Researcher: The target is the protein annotated as Dinitrogenase iron-molybdenum cofactor biosynthesis.
Target sequence: MKICVTATGPGLEAPADPRFGRCAYFVIVDVDTMVAESISNSSASAASGAGIQAAQTIANAGAAALITGNIGPNAAETLKAAGVKVYLASGGTVREAVERFKKGELTETSSASVQPHSGMGRGGGRGGGRGGGRGQGGQNR
Starting nanobody sequence: DVQLVESGGGLVQPGGSLRLSCAASESISSFKVMAWYRQGPGEQRELVAVITNGGSGIYADSVKGRFTISRDNAKNMVYLLMSNLRPEDTAVYYCNRFAESPWGQGTQVTVSS
No laboratory measurements stand behind this discussion: the structures and the binding effects are all computational predictions.

Researcher: Take the mutant N53W/R97Q first, counting residues straight along each chain. N53 is in CDR2 and has no steady contact with the target. R97 is in CDR3, where its backbone hydrogen-bonds to target Q56 and N60. What happens when both change?

Modeller: The predicted effect is strongly negative, so the starting design remains the best design so far. The model finds no reliable placement for this mutant, which leaves no new contacts to compare. N53W brings in a large aromatic ring and R97Q removes a positive charge, but the two mutations arrive together and the blame can't be divided.

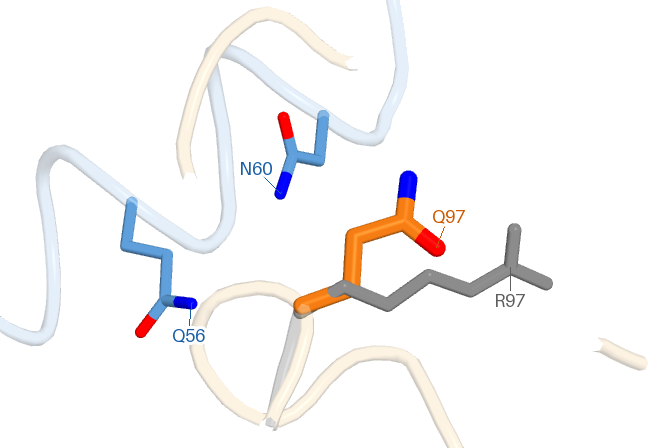
Close-up of R97Q, with the mutant laid onto the earlier design's pose: the old side chain is gray, the new one orange, and target residues Q56 and N60 blue. In every panel, a dashed line is a polar contact in that particular model; the text goes by what most predictions agree on, which may be fewer bonds.

Researcher: Next is V33Y/F98Y. V33, in CDR1, lies against target Q56 and makes backbone hydrogen bonds to Q56 and N60. F98, in CDR3, lies against N60 and has a backbone hydrogen bond to T57. Do tyrosines work at both positions?

Modeller: This mutant is predicted to diminish binding by a large margin, and the starting design stays in place. Again there is no trustworthy pose. V33Y is the bigger change, from a compact nonpolar side chain to a large aromatic one with a hydroxyl, while F98Y only adds a hydroxyl to a ring. Size at position 33 may be the problem, though the pair doesn't prove it.

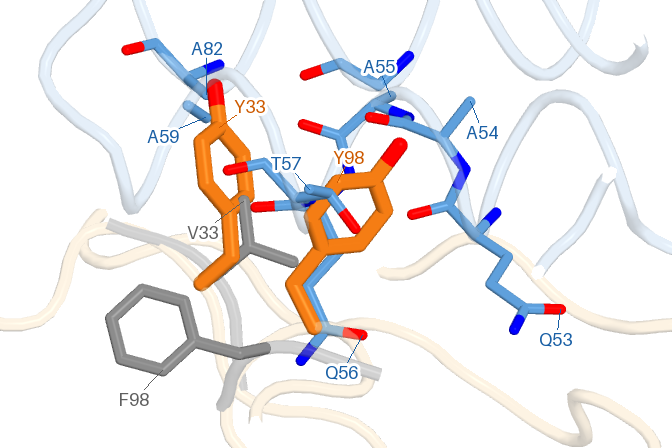
Close-up of V33Y and F98Y laid onto the earlier design's pose, with target residues including Q53, Q56, T57 and A59.

Researcher: Now a single mutation, A35G. A35 is at the end of CDR1 and only grazes target Q56. Does losing one methyl group matter?

Modeller: It is expected to enhance affinity, and by a large amount, so A35G is carried forward. The contacts don't explain why: G35 grazes Q56 just as A35 does. Glycine is smaller and more flexible than alanine, so the benefit may come from how the binder itself settles, but that is only an inference.

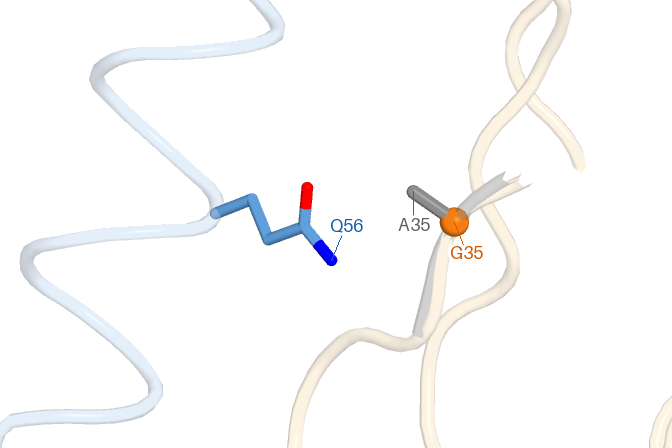
Close-up of A35G, with the old binder laid onto the new pose, beside target residue Q56.

Researcher: With G35 in place, consider G35E/T52S. G35 still only skims Q56. T52, in CDR2, rests against target A81 and A82. What do glutamate and serine do there?

Modeller: The mutant is expected to hurt binding badly, and the A35G design stays the best design so far. No dependable pose comes out of the model. Glutamate puts a long, negatively charged side chain where there was none, which is the more drastic of the two changes. T52S only trims a methyl group, but its share of the loss can't be separated.

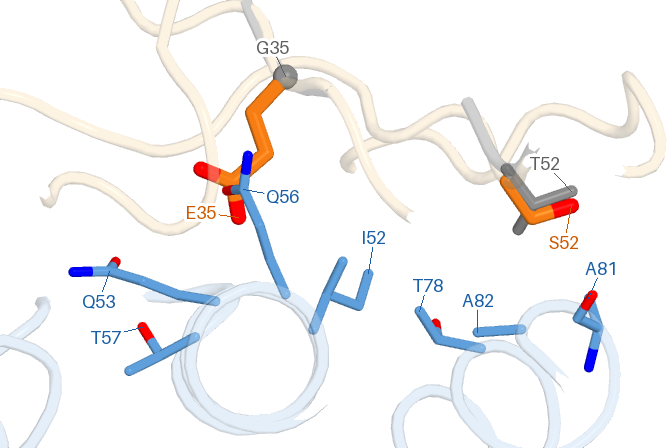
Close-up of T52S and G35E laid onto the earlier design's pose, near target residues including I52, Q56, A81 and A82.

Researcher: The next mutant is K32R/E100Q. K32, in CDR1, has a backbone hydrogen bond to target N60. E100, in CDR3, lightly touches S40 and S42. One mutation keeps the positive charge and the other removes a negative one. How does the pair fare?

Modeller: The predicted effect is positive, and both mutations are carried forward. The clearest change is at position 32. The arginine side chain hydrogen-bonds to the backbone of target A59, A63 and A82 and lies against A59, while the binder's own backbone keeps its bond to N60. Q100 still makes only light contact, now with I39 as well as S40 and S42. F98 also gains a backbone hydrogen bond to T57. Arginine can offer more hydrogen bonds than lysine, which probably helps, but E100Q may contribute too.

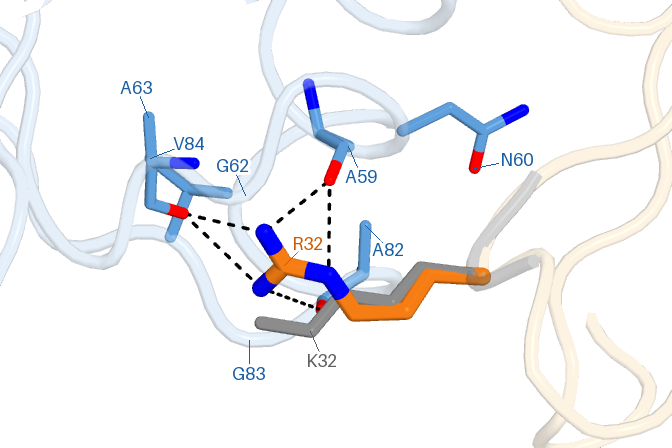
Close-up of K32R with target residues A59, N60, G62, A63, A82, G83 and V84.

Researcher: Then V50T/F98V. V50, in CDR2, sits against target I52. F98 lies against N60 and has its backbone bond to T57. Both replacements are smaller or more polar. What is the result?

Modeller: It is predicted to diminish binding greatly, so neither mutation is kept. T50 still sits against I52, though with a polar hydroxyl in place of a methyl group. V98 loses both the N60 contact and the backbone bond to T57, and now only brushes Q56 and T57. The visible losses are at position 98, but that doesn't show they cause the drop, since V50T changes at the same time.

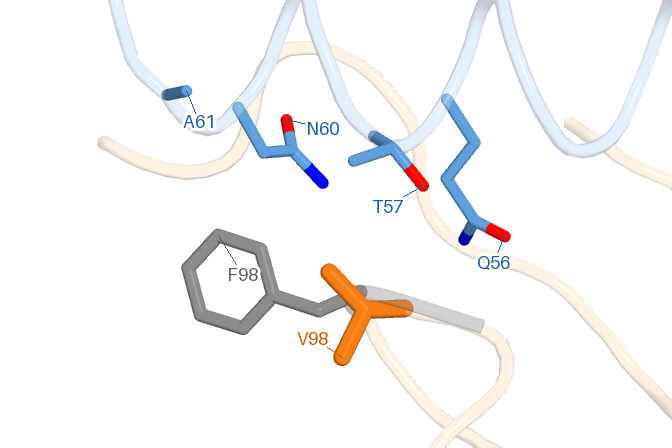
Close-up of F98V with target residues Q56, T57, N60 and A61.

Researcher: Position 98 comes up again in R97K/F98R. R97 still holds Q56 and N60 through its backbone, and F98 is as before. What does this mutant do?

Modeller: This one is expected to help, and both mutations join the best design so far. K97 keeps the backbone hydrogen bonds to Q56 and N60, as might be expected when the side chain isn't making them. R98 gives up phenylalanine's contact with N60 and the backbone bond to T57, leaving a light touch on Q56 and T57. So the listed contacts shrink while the prediction improves. Perhaps a charged side chain suits this loosely held spot better than a greasy one, but the contacts don't settle it, and R97K may share the credit.

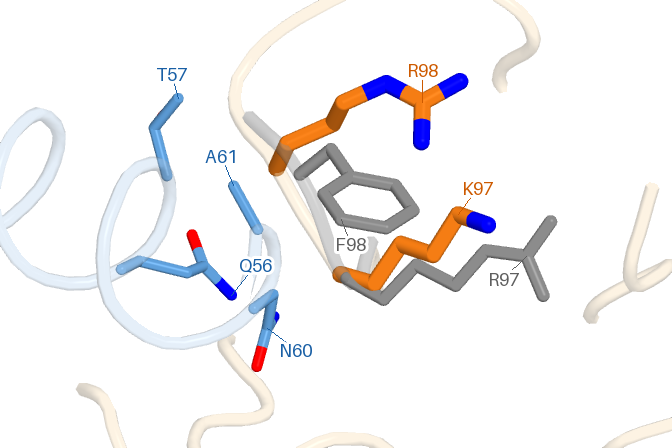
Close-up of F98R and R97K with target residues Q56, T57, N60 and A61.

Researcher: What about Y59F? Y59, in CDR2, only skims target I52, and the mutation removes just its hydroxyl.

Modeller: The predicted effect is essentially neutral, so Y59F isn't adopted. F59 skims I52 in the same way. The hydroxyl has no listed bond to the target, which fits the lack of change.

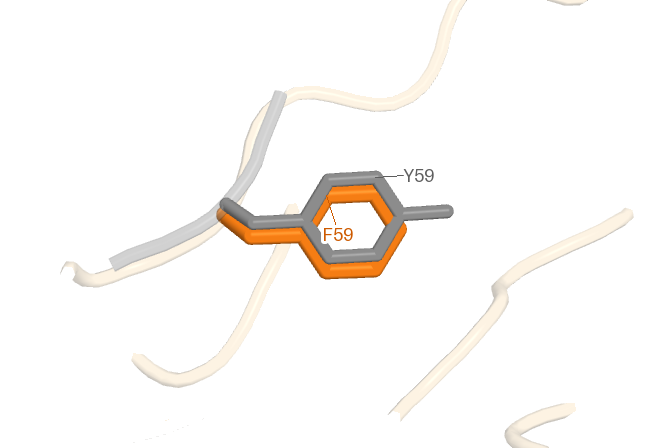
Close-up of Y59F, where no target residue is close enough to be drawn.

Researcher: Now R32K/R98L. R32 has its side-chain hydrogen bonds to the backbone of A59, A63 and A82, while R98 makes only light contact. Lysine keeps the charge, and leucine replaces a charge with a nonpolar side chain. How does that come out?

Modeller: It is expected to reduce affinity sharply, and both arginines stay. K32 still lies against A59 and keeps the backbone bond to N60, but all three side-chain hydrogen bonds are gone. L98, by contrast, gains a backbone bond to T57 and a contact with N60. Elsewhere, L47 loses its contact with Q53, and T52 loses its contact with A82. The lost arginine bonds are a likely part of the cost, though this mutant alone can't separate them from R98L.

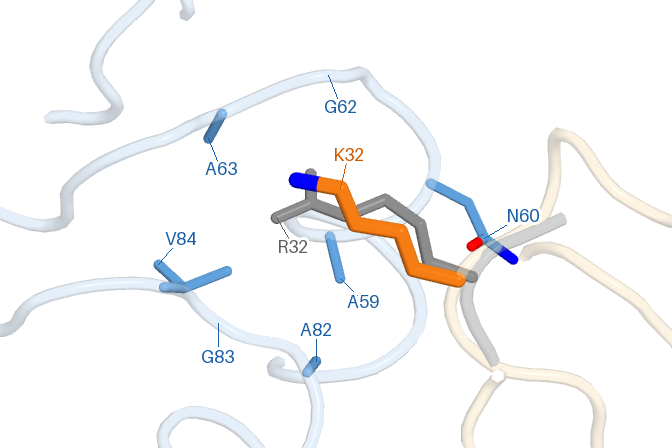
Close-up of R32K with target residues A59, N60, G62, A63, A82, G83 and V84.

Researcher: T52 rests against both A81 and A82. Does the single mutation T52Y gain anything from a larger side chain?

Modeller: No, the predicted effect is strongly negative, and T52 stays. Y52 keeps its contact with A81 but loses the one with A82. Here the mutation stands alone, so the loss belongs to it. Tyrosine is probably too bulky for a place where threonine fits against two small alanines.

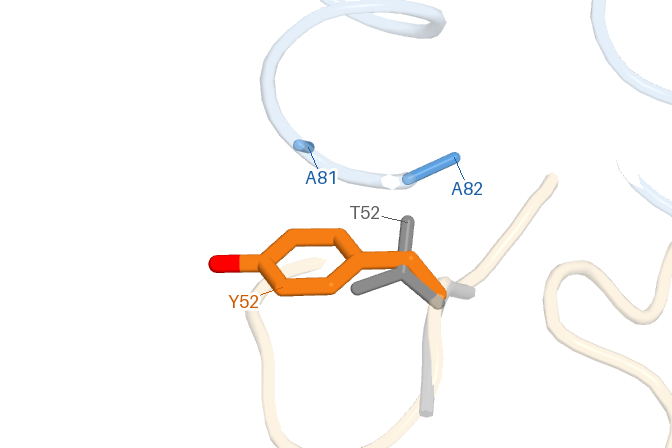
Close-up of T52Y with target residues A81 and A82.

Researcher: Go the other way in size, with V33A. V33 lies against Q56 and its backbone bonds to Q56 and N60. What does trimming it do?

Modeller: V33A is predicted to diminish binding, so valine stays. A33 keeps the backbone bonds and still touches Q56, and V50 even gains a contact with Q56. The list of contacts therefore doesn't show the loss. Alanine does offer less nonpolar surface than valine, which may be what is missed.

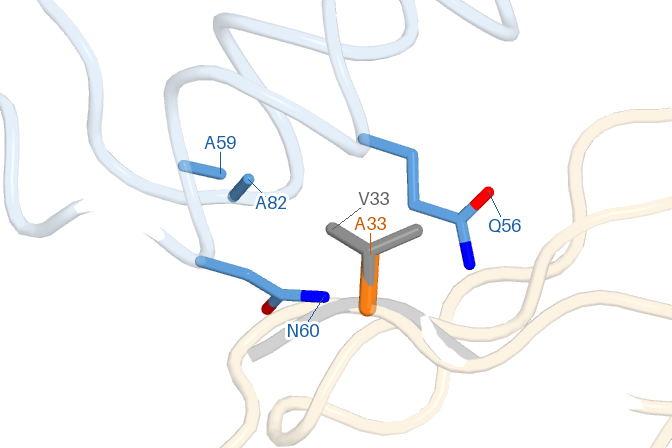
Close-up of V33A with target residues Q56, A59, N60 and A82.

Researcher: Next, R32D/N96F. R32 has the side-chain bonds already described, and N96, in CDR3, has a backbone hydrogen bond to Q56. The charge at 32 is reversed, and an aromatic ring arrives at 96. What follows?

Modeller: The mutant is expected to hurt binding severely, and it isn't carried forward. The model offers no believable pose. Aspartate is shorter than arginine and negatively charged, so it can't replace arginine's hydrogen bonds to backbone. N96F is also a large change, from a small polar side chain to a bulky nonpolar one, and the two effects stay tangled.

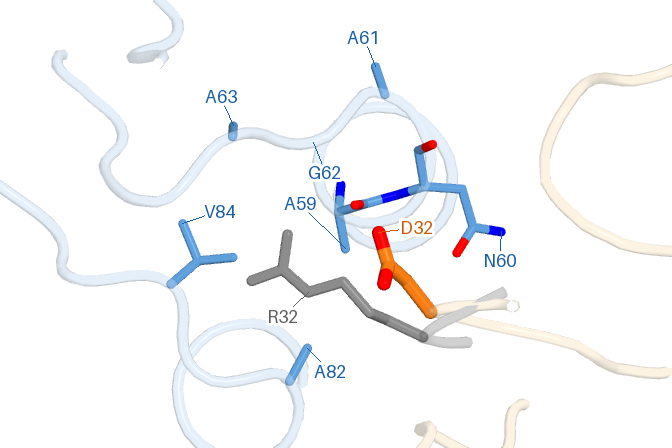
Close-up of R32D laid onto the earlier design's pose, with target residues including A59, N60, A63 and A82.

Researcher: Back to position 33 with V33T. Threonine is close to valine in size but carries a hydroxyl. Is that tolerated?

Modeller: It is expected to reduce affinity by a large amount, and V33 remains. T33 still touches Q56 and its backbone still bonds to N60. Its side chain even adds a hydrogen bond to N60, but the backbone bond to Q56 disappears. V50 gains a contact with Q56 here as well. With size nearly unchanged, the likely culprit is polarity: this spot seems to prefer a nonpolar side chain.

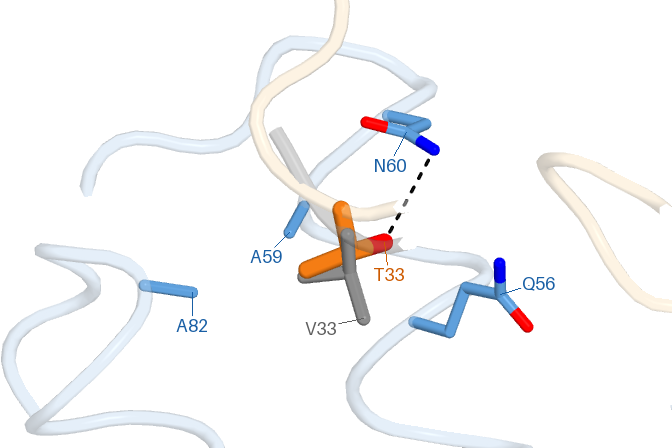
Close-up of V33T with target residues Q56, A59, N60 and A82.

Researcher: T52Y returns, now with a partner, in T52Y/Q100N. Q100 lightly touches target S42. Does asparagine change the picture?

Modeller: The predicted effect is again strongly negative, and the best design so far is unchanged. Y52 touches A81 but not A82, just as it does alone. N100 gains a side-chain hydrogen bond to the backbone of S40, and R98 now rests against T57, but A99 loses its backbone bond to S42. T52Y is costly by itself, so it probably accounts for much of the loss. Whether Q100N helps or hurts stays open.

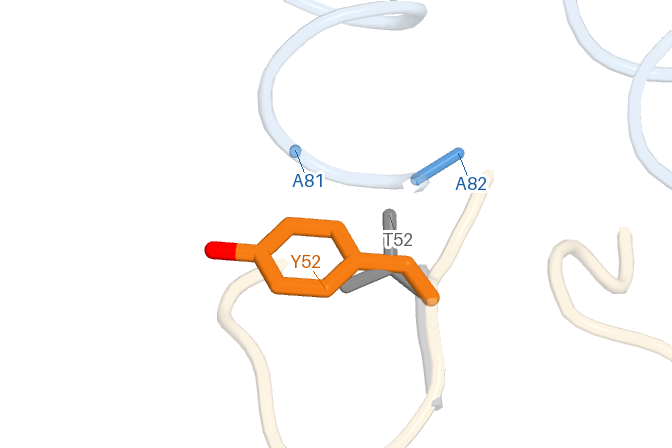
Close-up of T52Y with target residues A81 and A82.

Researcher: Try position 96 alone, with N96I. The contact there is a backbone bond to Q56, so does the side chain matter?

Modeller: It appears to: N96I is predicted to diminish binding strongly, and N96 stays. I96 keeps the backbone bond to Q56, yet nearby A99 loses both its backbone bond to S42 and its contact with Q53. Replacing a polar side chain with a bulky nonpolar one may disturb the CDR3 loop, so that the damage shows up at a neighbour.

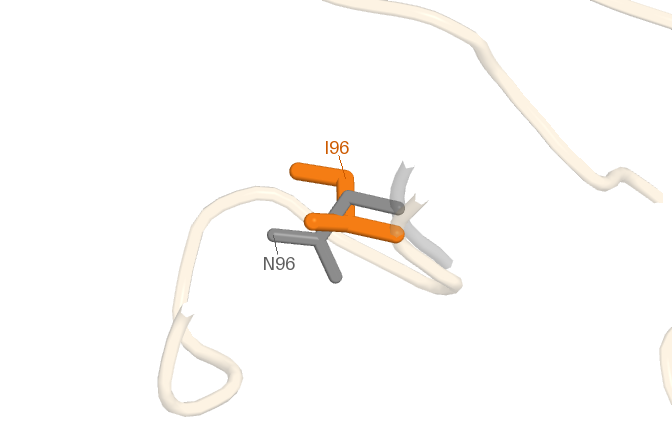
Close-up of N96I, where no target residue is close enough to be drawn.

Researcher: And R98L on its own, with R32 left intact?

Modeller: R98L is expected to hurt, though less than it does together with R32K, and R98 is kept. L98 gains a backbone hydrogen bond to T57, so an extra contact accompanies a worse prediction. That fits the idea that a charged side chain suits this spot better than a nonpolar one. The comparison also suggests that R32K adds a cost of its own.

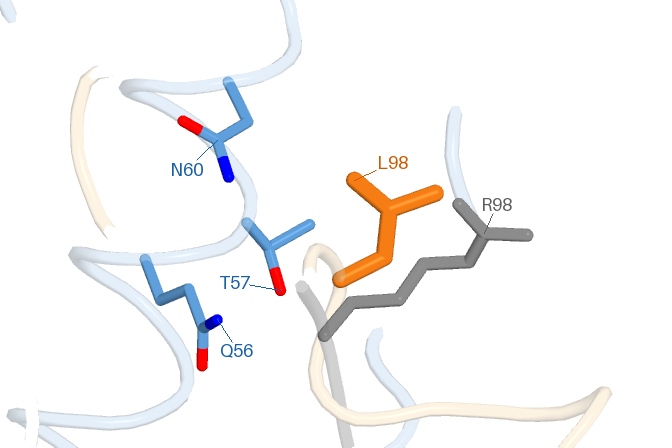
Close-up of R98L with target residues Q56, T57 and N60.

Researcher: Which design is the overall best, then?

Modeller: It is the one that carries K32R, A35G, R97K, F98R and E100Q, and it is predicted to bind far better than the starting nanobody.
Best design sequence: DVQLVESGGGLVQPGGSLRLSCAASESISSFRVMGWYRQGPGEQRELVAVITNGGSGIYADSVKGRFTISRDNAKNMVYLLMSNLRPEDTAVYYCNKRAQSPWGQGTQVTVSS

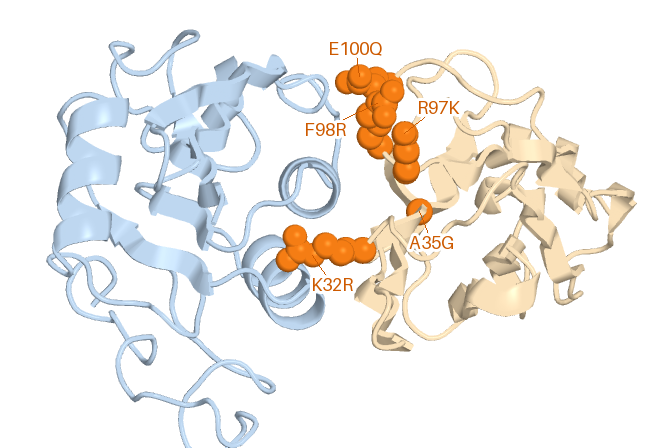
The whole final complex, with the target in pale blue, the binder in pale orange, and the side chains that differ from the start as orange spheres.

Researcher: What does this target want from a binder?

Modeller: The predictions favor a mostly nonpolar surface laid against the target helix that carries I52, Q53, Q56 and N60, with hydrogen bonds around it. V50, L47 and I58 meet I52, and Y37 contacts Q53 and Q56. L47, I58 and Y37 are never varied, so their importance is read from contacts alone.

At position 33, a mid-sized nonpolar side chain is favored: alanine is worse and threonine much worse, while tyrosine is tested only in a failing pair. At 32, arginine looks best, because its side chain reaches the backbone of A59, A63 and A82, though every mutation there comes with a partner. At 52, threonine suits the small alanines A81 and A82, and tyrosine should be avoided.

At 35, glycine is clearly favored over alanine, for reasons the contacts don't reveal, and glutamate looks risky. In CDR3, N96 should stay polar, since isoleucine costs a lot. Position 97 works through its backbone and accepts lysine in a successful pair. At 98, arginine is favored over leucine, even though leucine makes more contact. Glutamine at 100 belongs to a successful pair, but its own share is unknown.

The broader lesson is that counting contacts isn't enough here: some mutants gain a hydrogen bond and are still predicted to bind worse.